Mutating a nanobody against the nucleoid-associated protein YbaB

The starting design is a 121-residue nanobody (VHH), modelled lying mainly along a helix of YbaB from Actinomycetes. All structures and binding effects here come from computation, and only experiments could confirm them.

Target: MTAPQESAEQPAVAPNAARSTRYAAEAALVARNVATIERVQQTLRDLRKKWASIDVHMESAEGDVQLSVNHHGRLMSLSLAPGCTTRYTNEGLEQVISTTLQAAVADAYAEREVIEQHAEEAAREAAKLLDNLQ

Starting nanobody: QVQLVESGGGLVQAGGSLRLSCAASGFTFGILRAWWYRQAPGKEREWVAAIQWQRGKTWYADSVKGRFTISRDNAKNTVYLQMNSLKPEDTAVYYCNVLALTPPGSYGRYWGQGTQVTVSA

A model of the two together, with the target as the first chain:
Amino acid sequence: MTAPQESAEQPAVAPNAARSTRYAAEAALVARNVATIERVQQTLRDLRKKWASIDVHMESAEGDVQLSVNHHGRLMSLSLAPGCTTRYTNEGLEQVISTTLQAAVADAYAEREVIEQHAEEAAREAAKLLDNLQ
Amino acid sequence: QVQLVESGGGLVQAGGSLRLSCAASGFTFGILRAWWYRQAPGKEREWVAAIQWQRGKTWYADSVKGRFTISRDNAKNTVYLQMNSLKPEDTAVYYCNVLALTPPGSYGRYWGQGTQVTVSA
Repeated sequence: MTAPQESAEQPAVAPNAARSTRYAAEAALVARNVATIERVQQTLRDLRKKWASIDVHMESAEGDVQLSVNHHGRLMSLSLAPGCTTRYTNEGLEQVISTTLQAAVADAYAEREVIEQHAEEAAREAAKLLDNLQ
Repeated sequence: QVQLVESGGGLVQAGGSLRLSCAASGFTFGILRAWWYRQAPGKEREWVAAIQWQRGKTWYADSVKGRFTISRDNAKNTVYLQMNSLKPEDTAVYYCNVLALTPPGSYGRYWGQGTQVTVSA
């Protein structure tokens, strides 16, 4: 049982040689597409790890308040220099802590923005590949 | 208001080096983070490098990693981009951008005017 004519426009080439060449070309295309998809997937995995590992450390102007926030902007650590409760009023210390925390949160969100831009670039690259496979 | 002035662009042969500067002036309580972006003709603007101001942590786009170095001078409110081993593909307008705290206590992103870098083969 021979396959129907592969195409009426096919040149007069040995059928097995023509099919073998076509299969090799198709296999090479599939391999390239798989490699590209894997590269994009690895890029996205690496970006997710960077996103999850965001750890922004910030200190106040005088160095009396040191703190850190994570990728959600949550306070993860807070350290006060010795003598802070003597050098500051309660209201003054609250203000320095609040200001330092606001800076840390703003900085963490800015770091997320860079990673999100990379992820968007990777997603656009994948979308172009899928469009080309149509 | 915060004003950013880029300088150091120009024409350079492939394999050459340039150092870009971005000096911040105006009213600011401090810079939190700075970036370099670039935009080639007919392409979208892309980020190149970033630096976290206080601790100096840096990030680079894969296309420039190992060739470009971002740095800052806190005393001068200036961010730098040292560009080595330049390629024709690096030809673009380079923009700096900063996240800074300005009165009345909100954070803003401020852009410079851009400086042209042209790398000839």

Numbering runs sequentially along each chain, with no antibody scheme applied. The target helix offers small or hydrophobic side chains (A103, A106, A110, V114) beside acidic ones (D107, E111, E113). The binder's L32 and W35 in CDR1, framework W47, and L99 and Y107 in CDR3 cover the hydrophobic stretch. Binder R33 forms salt bridges with target D107 and E111, binder R109 pairs with E113, and binder Q52 hydrogen-bonds to D107. In CDR2, Q54 and R55 reach a target strand at H57 to E59. Each variant is built on the best design so far, the incumbent.

1. Predicted affinity after L32W and W59Y stands far below that of the incumbent. Binder L32 rests against target A103, while W59 only grazes E111. The variant cannot be placed reliably, so its contacts are unknown. Tryptophan may be too bulky so near the helix, but the two mutations cannot be separated.

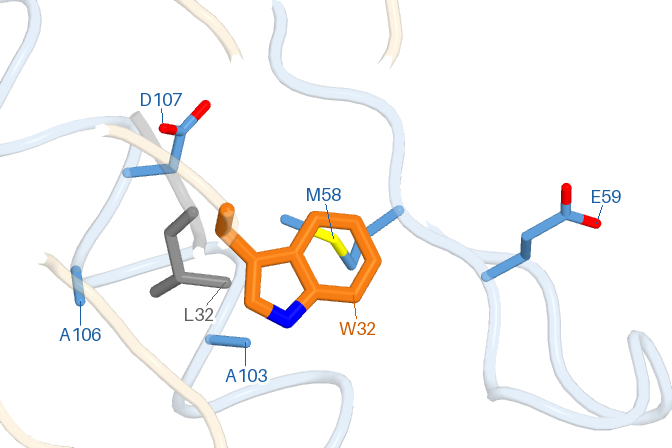
L32W near target A103, A106 and D107, with the old side chain gray, the new one orange and target residues blue. Only one of the repeated predictions is pictured each time, with dashes for its possible hydrogen bonds; the text counts only contacts that most of the models share.

2. Carrying L32F and R109F, the nanobody is predicted to be a much weaker binder than the incumbent. No dependable pose emerges. Position 32 again receives an aromatic ring opposite target A103, and phenylalanine at binder 109 cannot keep the salt bridge to target E113. Either could be responsible.

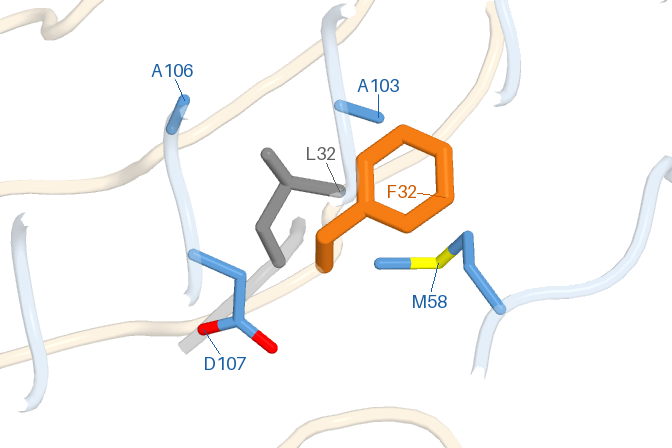
L32F near target M58, A103, A106 and D107.

3. Consider L99W. Relative to the incumbent, computed affinity is sharply lowered. The leucine sits against target A106, and with tryptophan the binding mode becomes uncertain. An alanine surface lets the binder come close, which plausibly leaves too little room for an indole.

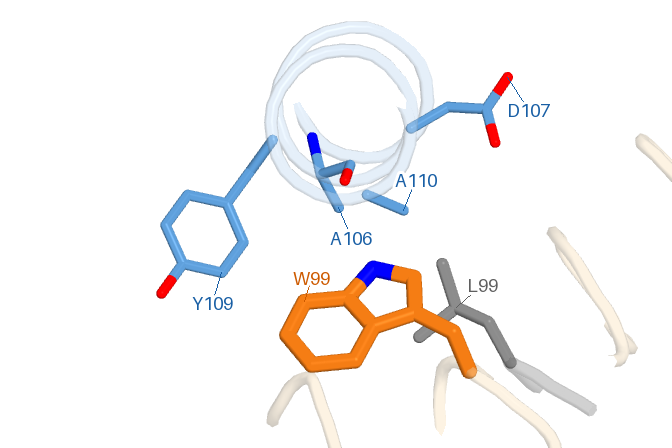
L99W near target A106, D107, Y109 and A110.

4. Modelled affinity after R33K falls well below the incumbent's. The arginine bridges target D107 and E111 and also lies against E111; the lysine variant finds no convincing pose. Keeping the charge is evidently not enough, perhaps because lysine lacks arginine's broad, flat end group.

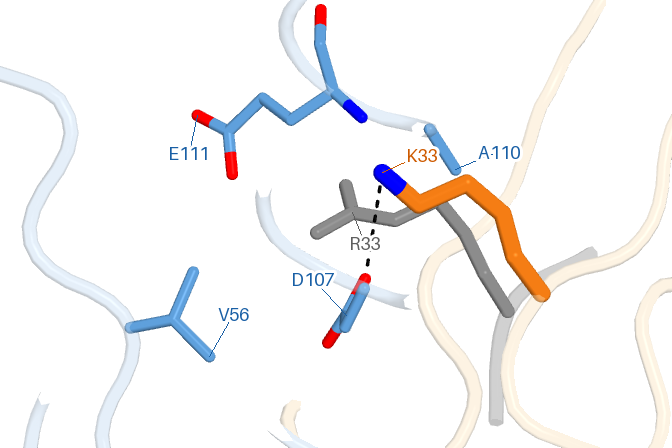
R33K near target D107, A110 and E111.

5. With R33Y, R55S and L99I, the nanobody is expected to bind more strongly than the incumbent. Y33 trades the salt bridges for packing across target D107, A110, E111 and V114. S55 loses the arginine's contact with target H57, and I99 leaves A106 and just brushes A110. The pose shifts: binder W35 meets target E113, W35 and Y37 hydrogen-bond to Q117, and Q54 lets go of M58 and E59. A flat ring may suit this shallow surface, though no mutation can be credited alone. All three carry forward.

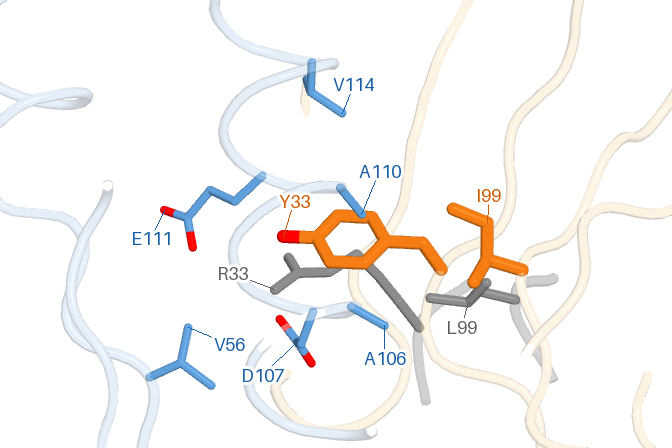
R33Y and L99I near target A106, D107, A110, E111 and V114.

6. Take Q52S. Predicted affinity rises above the incumbent's. Serine keeps the hydrogen bond that glutamine made to target D107. Elsewhere, binder W47 gains contact with V114 and Q54 returns to M58, while binder D62 leaves E121. Making the same bond with a shorter side chain may let the neighbours settle closer. S52 is kept.

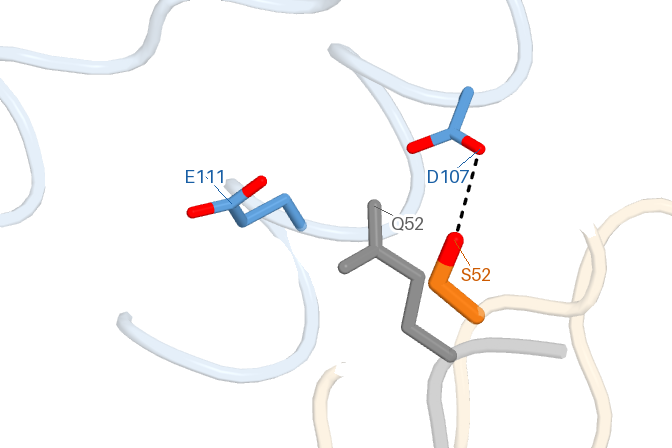
Q52S near target D107 and E111.

7. Computed affinity after Y33K, W35L and Q54Y is far below the incumbent's. In the incumbent, Y33 covers target D107 and A110, W35 spans A110, E113 and V114 and hydrogen-bonds to Q117, and Q54 touches M58. The variant has no trustworthy pose. Removing two central aromatics is a likely cause, although Q54Y may contribute.

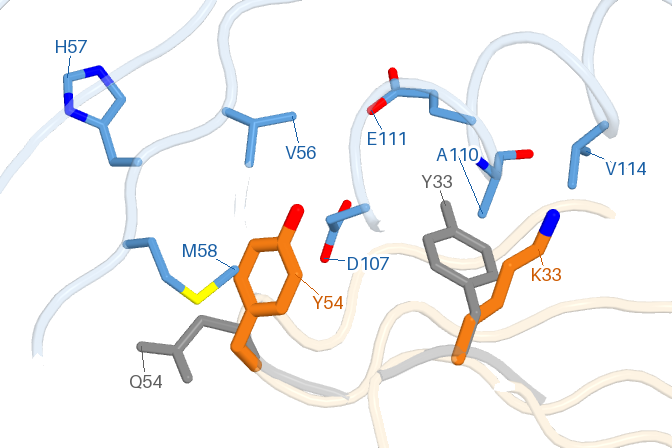
Y33K and Q54Y, with the variant laid onto the earlier design's pose, near target H57, M58, D107 and A110.

8. Carrying I99D and L101V, the nanobody is predicted to bind much more weakly than the incumbent. The original side chains make only glancing contact, binder I99 with target A110 and binder L101 with target T99, and the variant's placement is unresolved. Those contacts explain little. Putting a carboxylate against a nonpolar patch on an acidic helix could be costly, but that mutation is not tested alone.

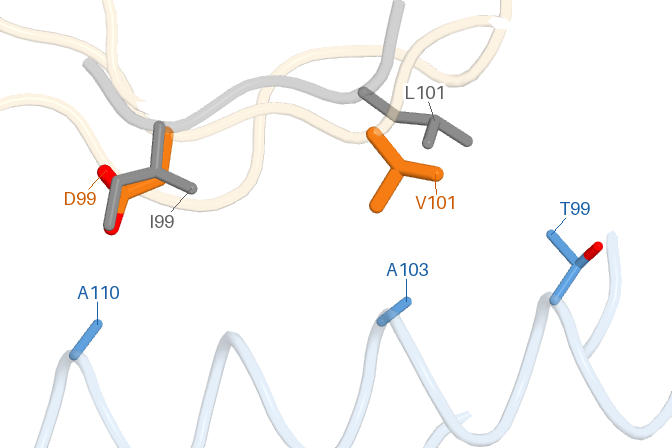
L101V and I99D near target T99, A103 and A110.

9. Consider Y33L with Y107G. Modelled affinity drops steeply from the incumbent's. L33 keeps target A110 but loses D107, and glycine gives up the contact of binder Y107 with target A106. As the pose moves, binder Q54 reaches target A103, S55 hydrogen-bonds to D107, and I99 meets target Y109. Meanwhile binder L32 leaves A103, W35 loses its bond to Q117, and W59 leaves target K50. The new contacts apparently cannot make up for these losses and the two missing rings.

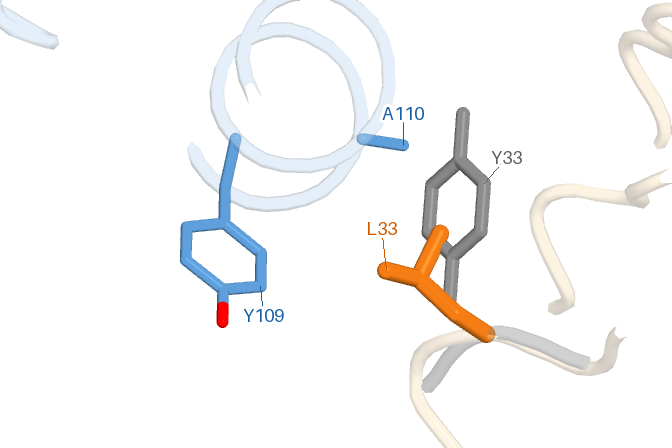
Y33L, with the old binder laid onto the new pose, near target Y109 and A110.

10. Predicted affinity after S52K stands far below the incumbent's. Lysine turns the hydrogen bond with target D107 into a salt bridge, while binder Y33 gains a hydrogen bond to D107 and W59 touches H118. However, binder W47 loses V114, Q54 loses M58, and K57 loses its salt bridge to E111. The first two are the contacts gained with Q52S, suggesting that a long side chain here displaces its neighbours.

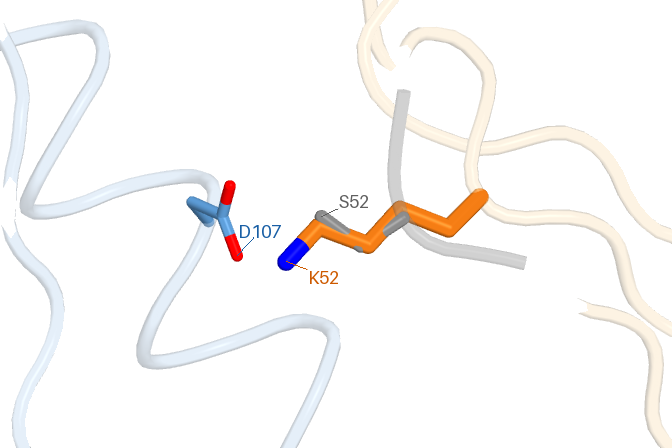
S52K near target D107.

11. Carrying L32N and I99L, the nanobody is predicted to be a stronger binder than the incumbent. Where L32 simply leans on target A103, N32 hydrogen-bonds to the backbone of A103 and D107 and nestles against A106 and D107. Restoring leucine at binder 99 recovers the contact with A106, though W35 loses E113. A compact amide seems suited to backbone left accessible by small side chains, but the gain belongs to the pair, and both are retained.

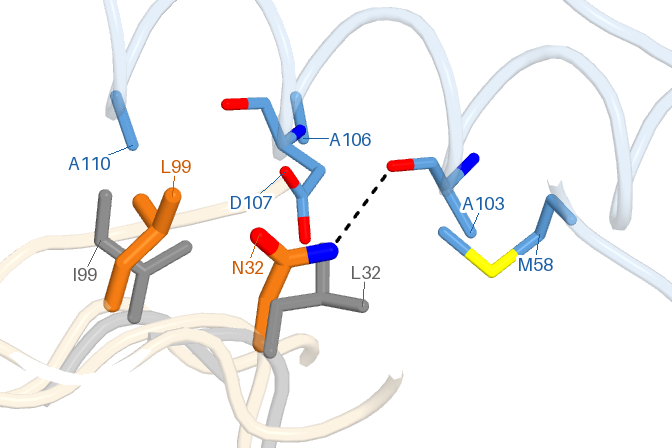
L32N and I99L near target A103, A106, D107 and A110.

12. Take S52A. Computed affinity is lower than the incumbent's. Without the hydroxyl, the hydrogen bond to target D107 dwindles to a faint touch. Together with the glutamine and lysine results, this suggests that the position needs both small size and a hydrogen-bond donor.

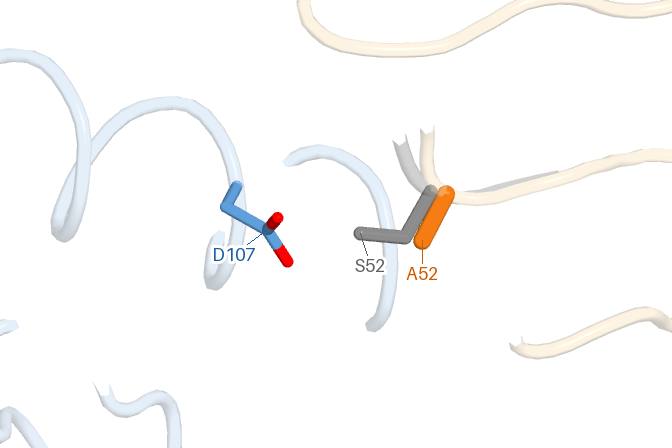
S52A near target D107.

13. Modelled affinity after N32D lies far below the incumbent's. The asparagine bonds to the backbone of target A103 and D107, whereas the aspartate variant gives no reliable pose. Aspartate has nearly the same shape, but cannot donate side-chain hydrogen bonds and brings negative charge next to D107. Either could account for the drop.

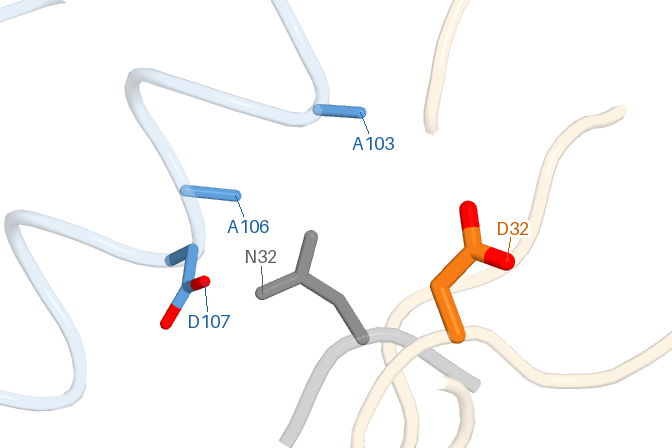
N32D near target A103, A106 and D107.

14. With S106I, the nanobody is expected to bind about as well as the incumbent. Binder S106 only skims target Q102, and isoleucine makes no consistent contact, so little seems to be lost or gained. The serine stays.

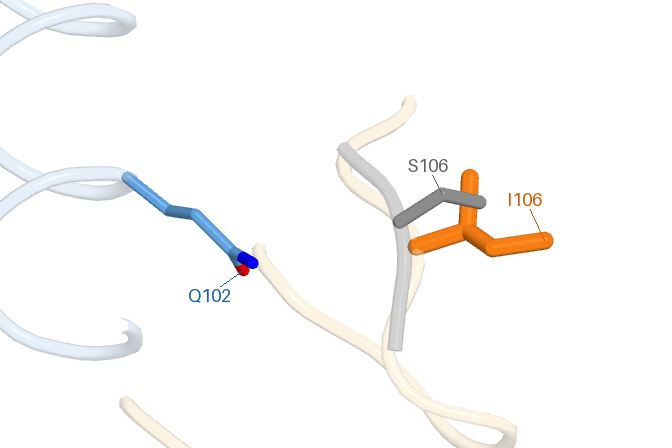
S106I near target Q102.

15. Consider S106Y. Relative to the incumbent, predicted affinity is essentially unchanged. Tyrosine likewise replaces the slight touch on target Q102 with no lasting contact, suggesting that this side chain lies outside the working interface. The incumbent stands.

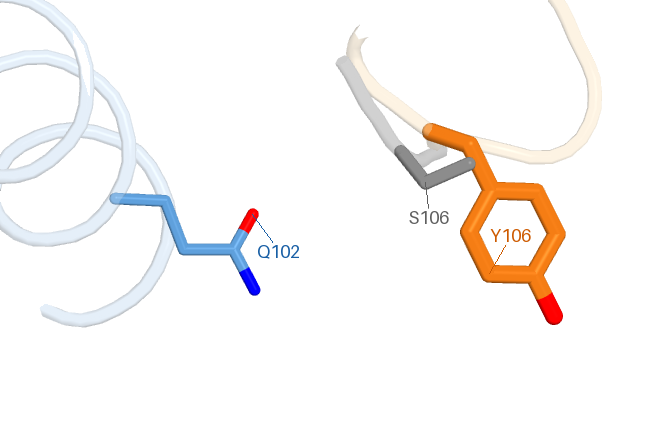
S106Y near target Q102.

The best design overall is variant 11, which differs from the start by L32N, R33Y, Q52S and R55S. It is predicted to bind far better than the start, and its interface is modelled with confidence.

Final nanobody: QVQLVESGGGLVQAGGSLRLSCAASGFTFGINYAWWYRQAPGKEREWVAAISWQSGKTWYADSVKGRFTISRDNAKNTVYLQMNSLKPEDTAVYYCNVLALTPPGSYGRYWGQGTQVTVSA

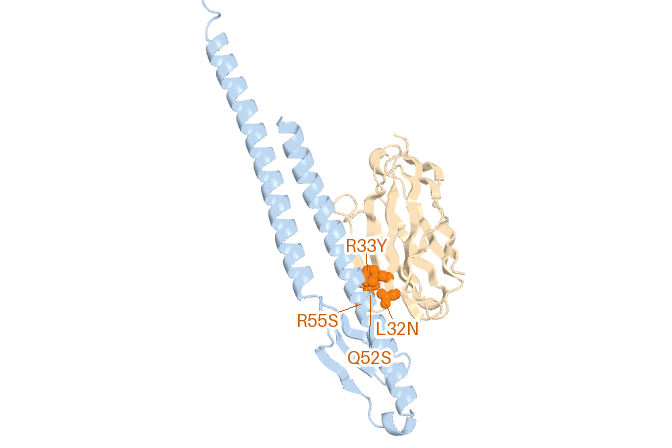
The whole final complex, with the target pale blue, the binder pale orange and side chains that differ from the start as orange spheres.

The predictions favor a binder that follows the target helix from Q102 to H118, with neutral hydrogen-bond donors around D107: asparagine at binder 32 for the backbone, and serine at 52. They favor aromatic cover of the flat surface, with binder Y33 over D107 and A110, W35, W47 and W59 around V114, and Y107 over Q102, A103 and A106. A medium aliphatic residue suits binder 99, where leucine reaches A106. Binder Y37 adds a hydrogen bond to Q117, while K57 and R109 pair with E111 and E113, though these are not tested individually. Binder 106 appears tolerant.

The clearest things to avoid in these models are aspartate at binder 32, lysine at 33 or 52, alanine at 52 and tryptophan at 99. Combined mutations also argue, less directly, against aromatics at 32, an acid at 99, and shrinking the rings at 33, 35 or 107. Although this helix is acidic, a positive charge or new salt bridge does not by itself improve predicted binding.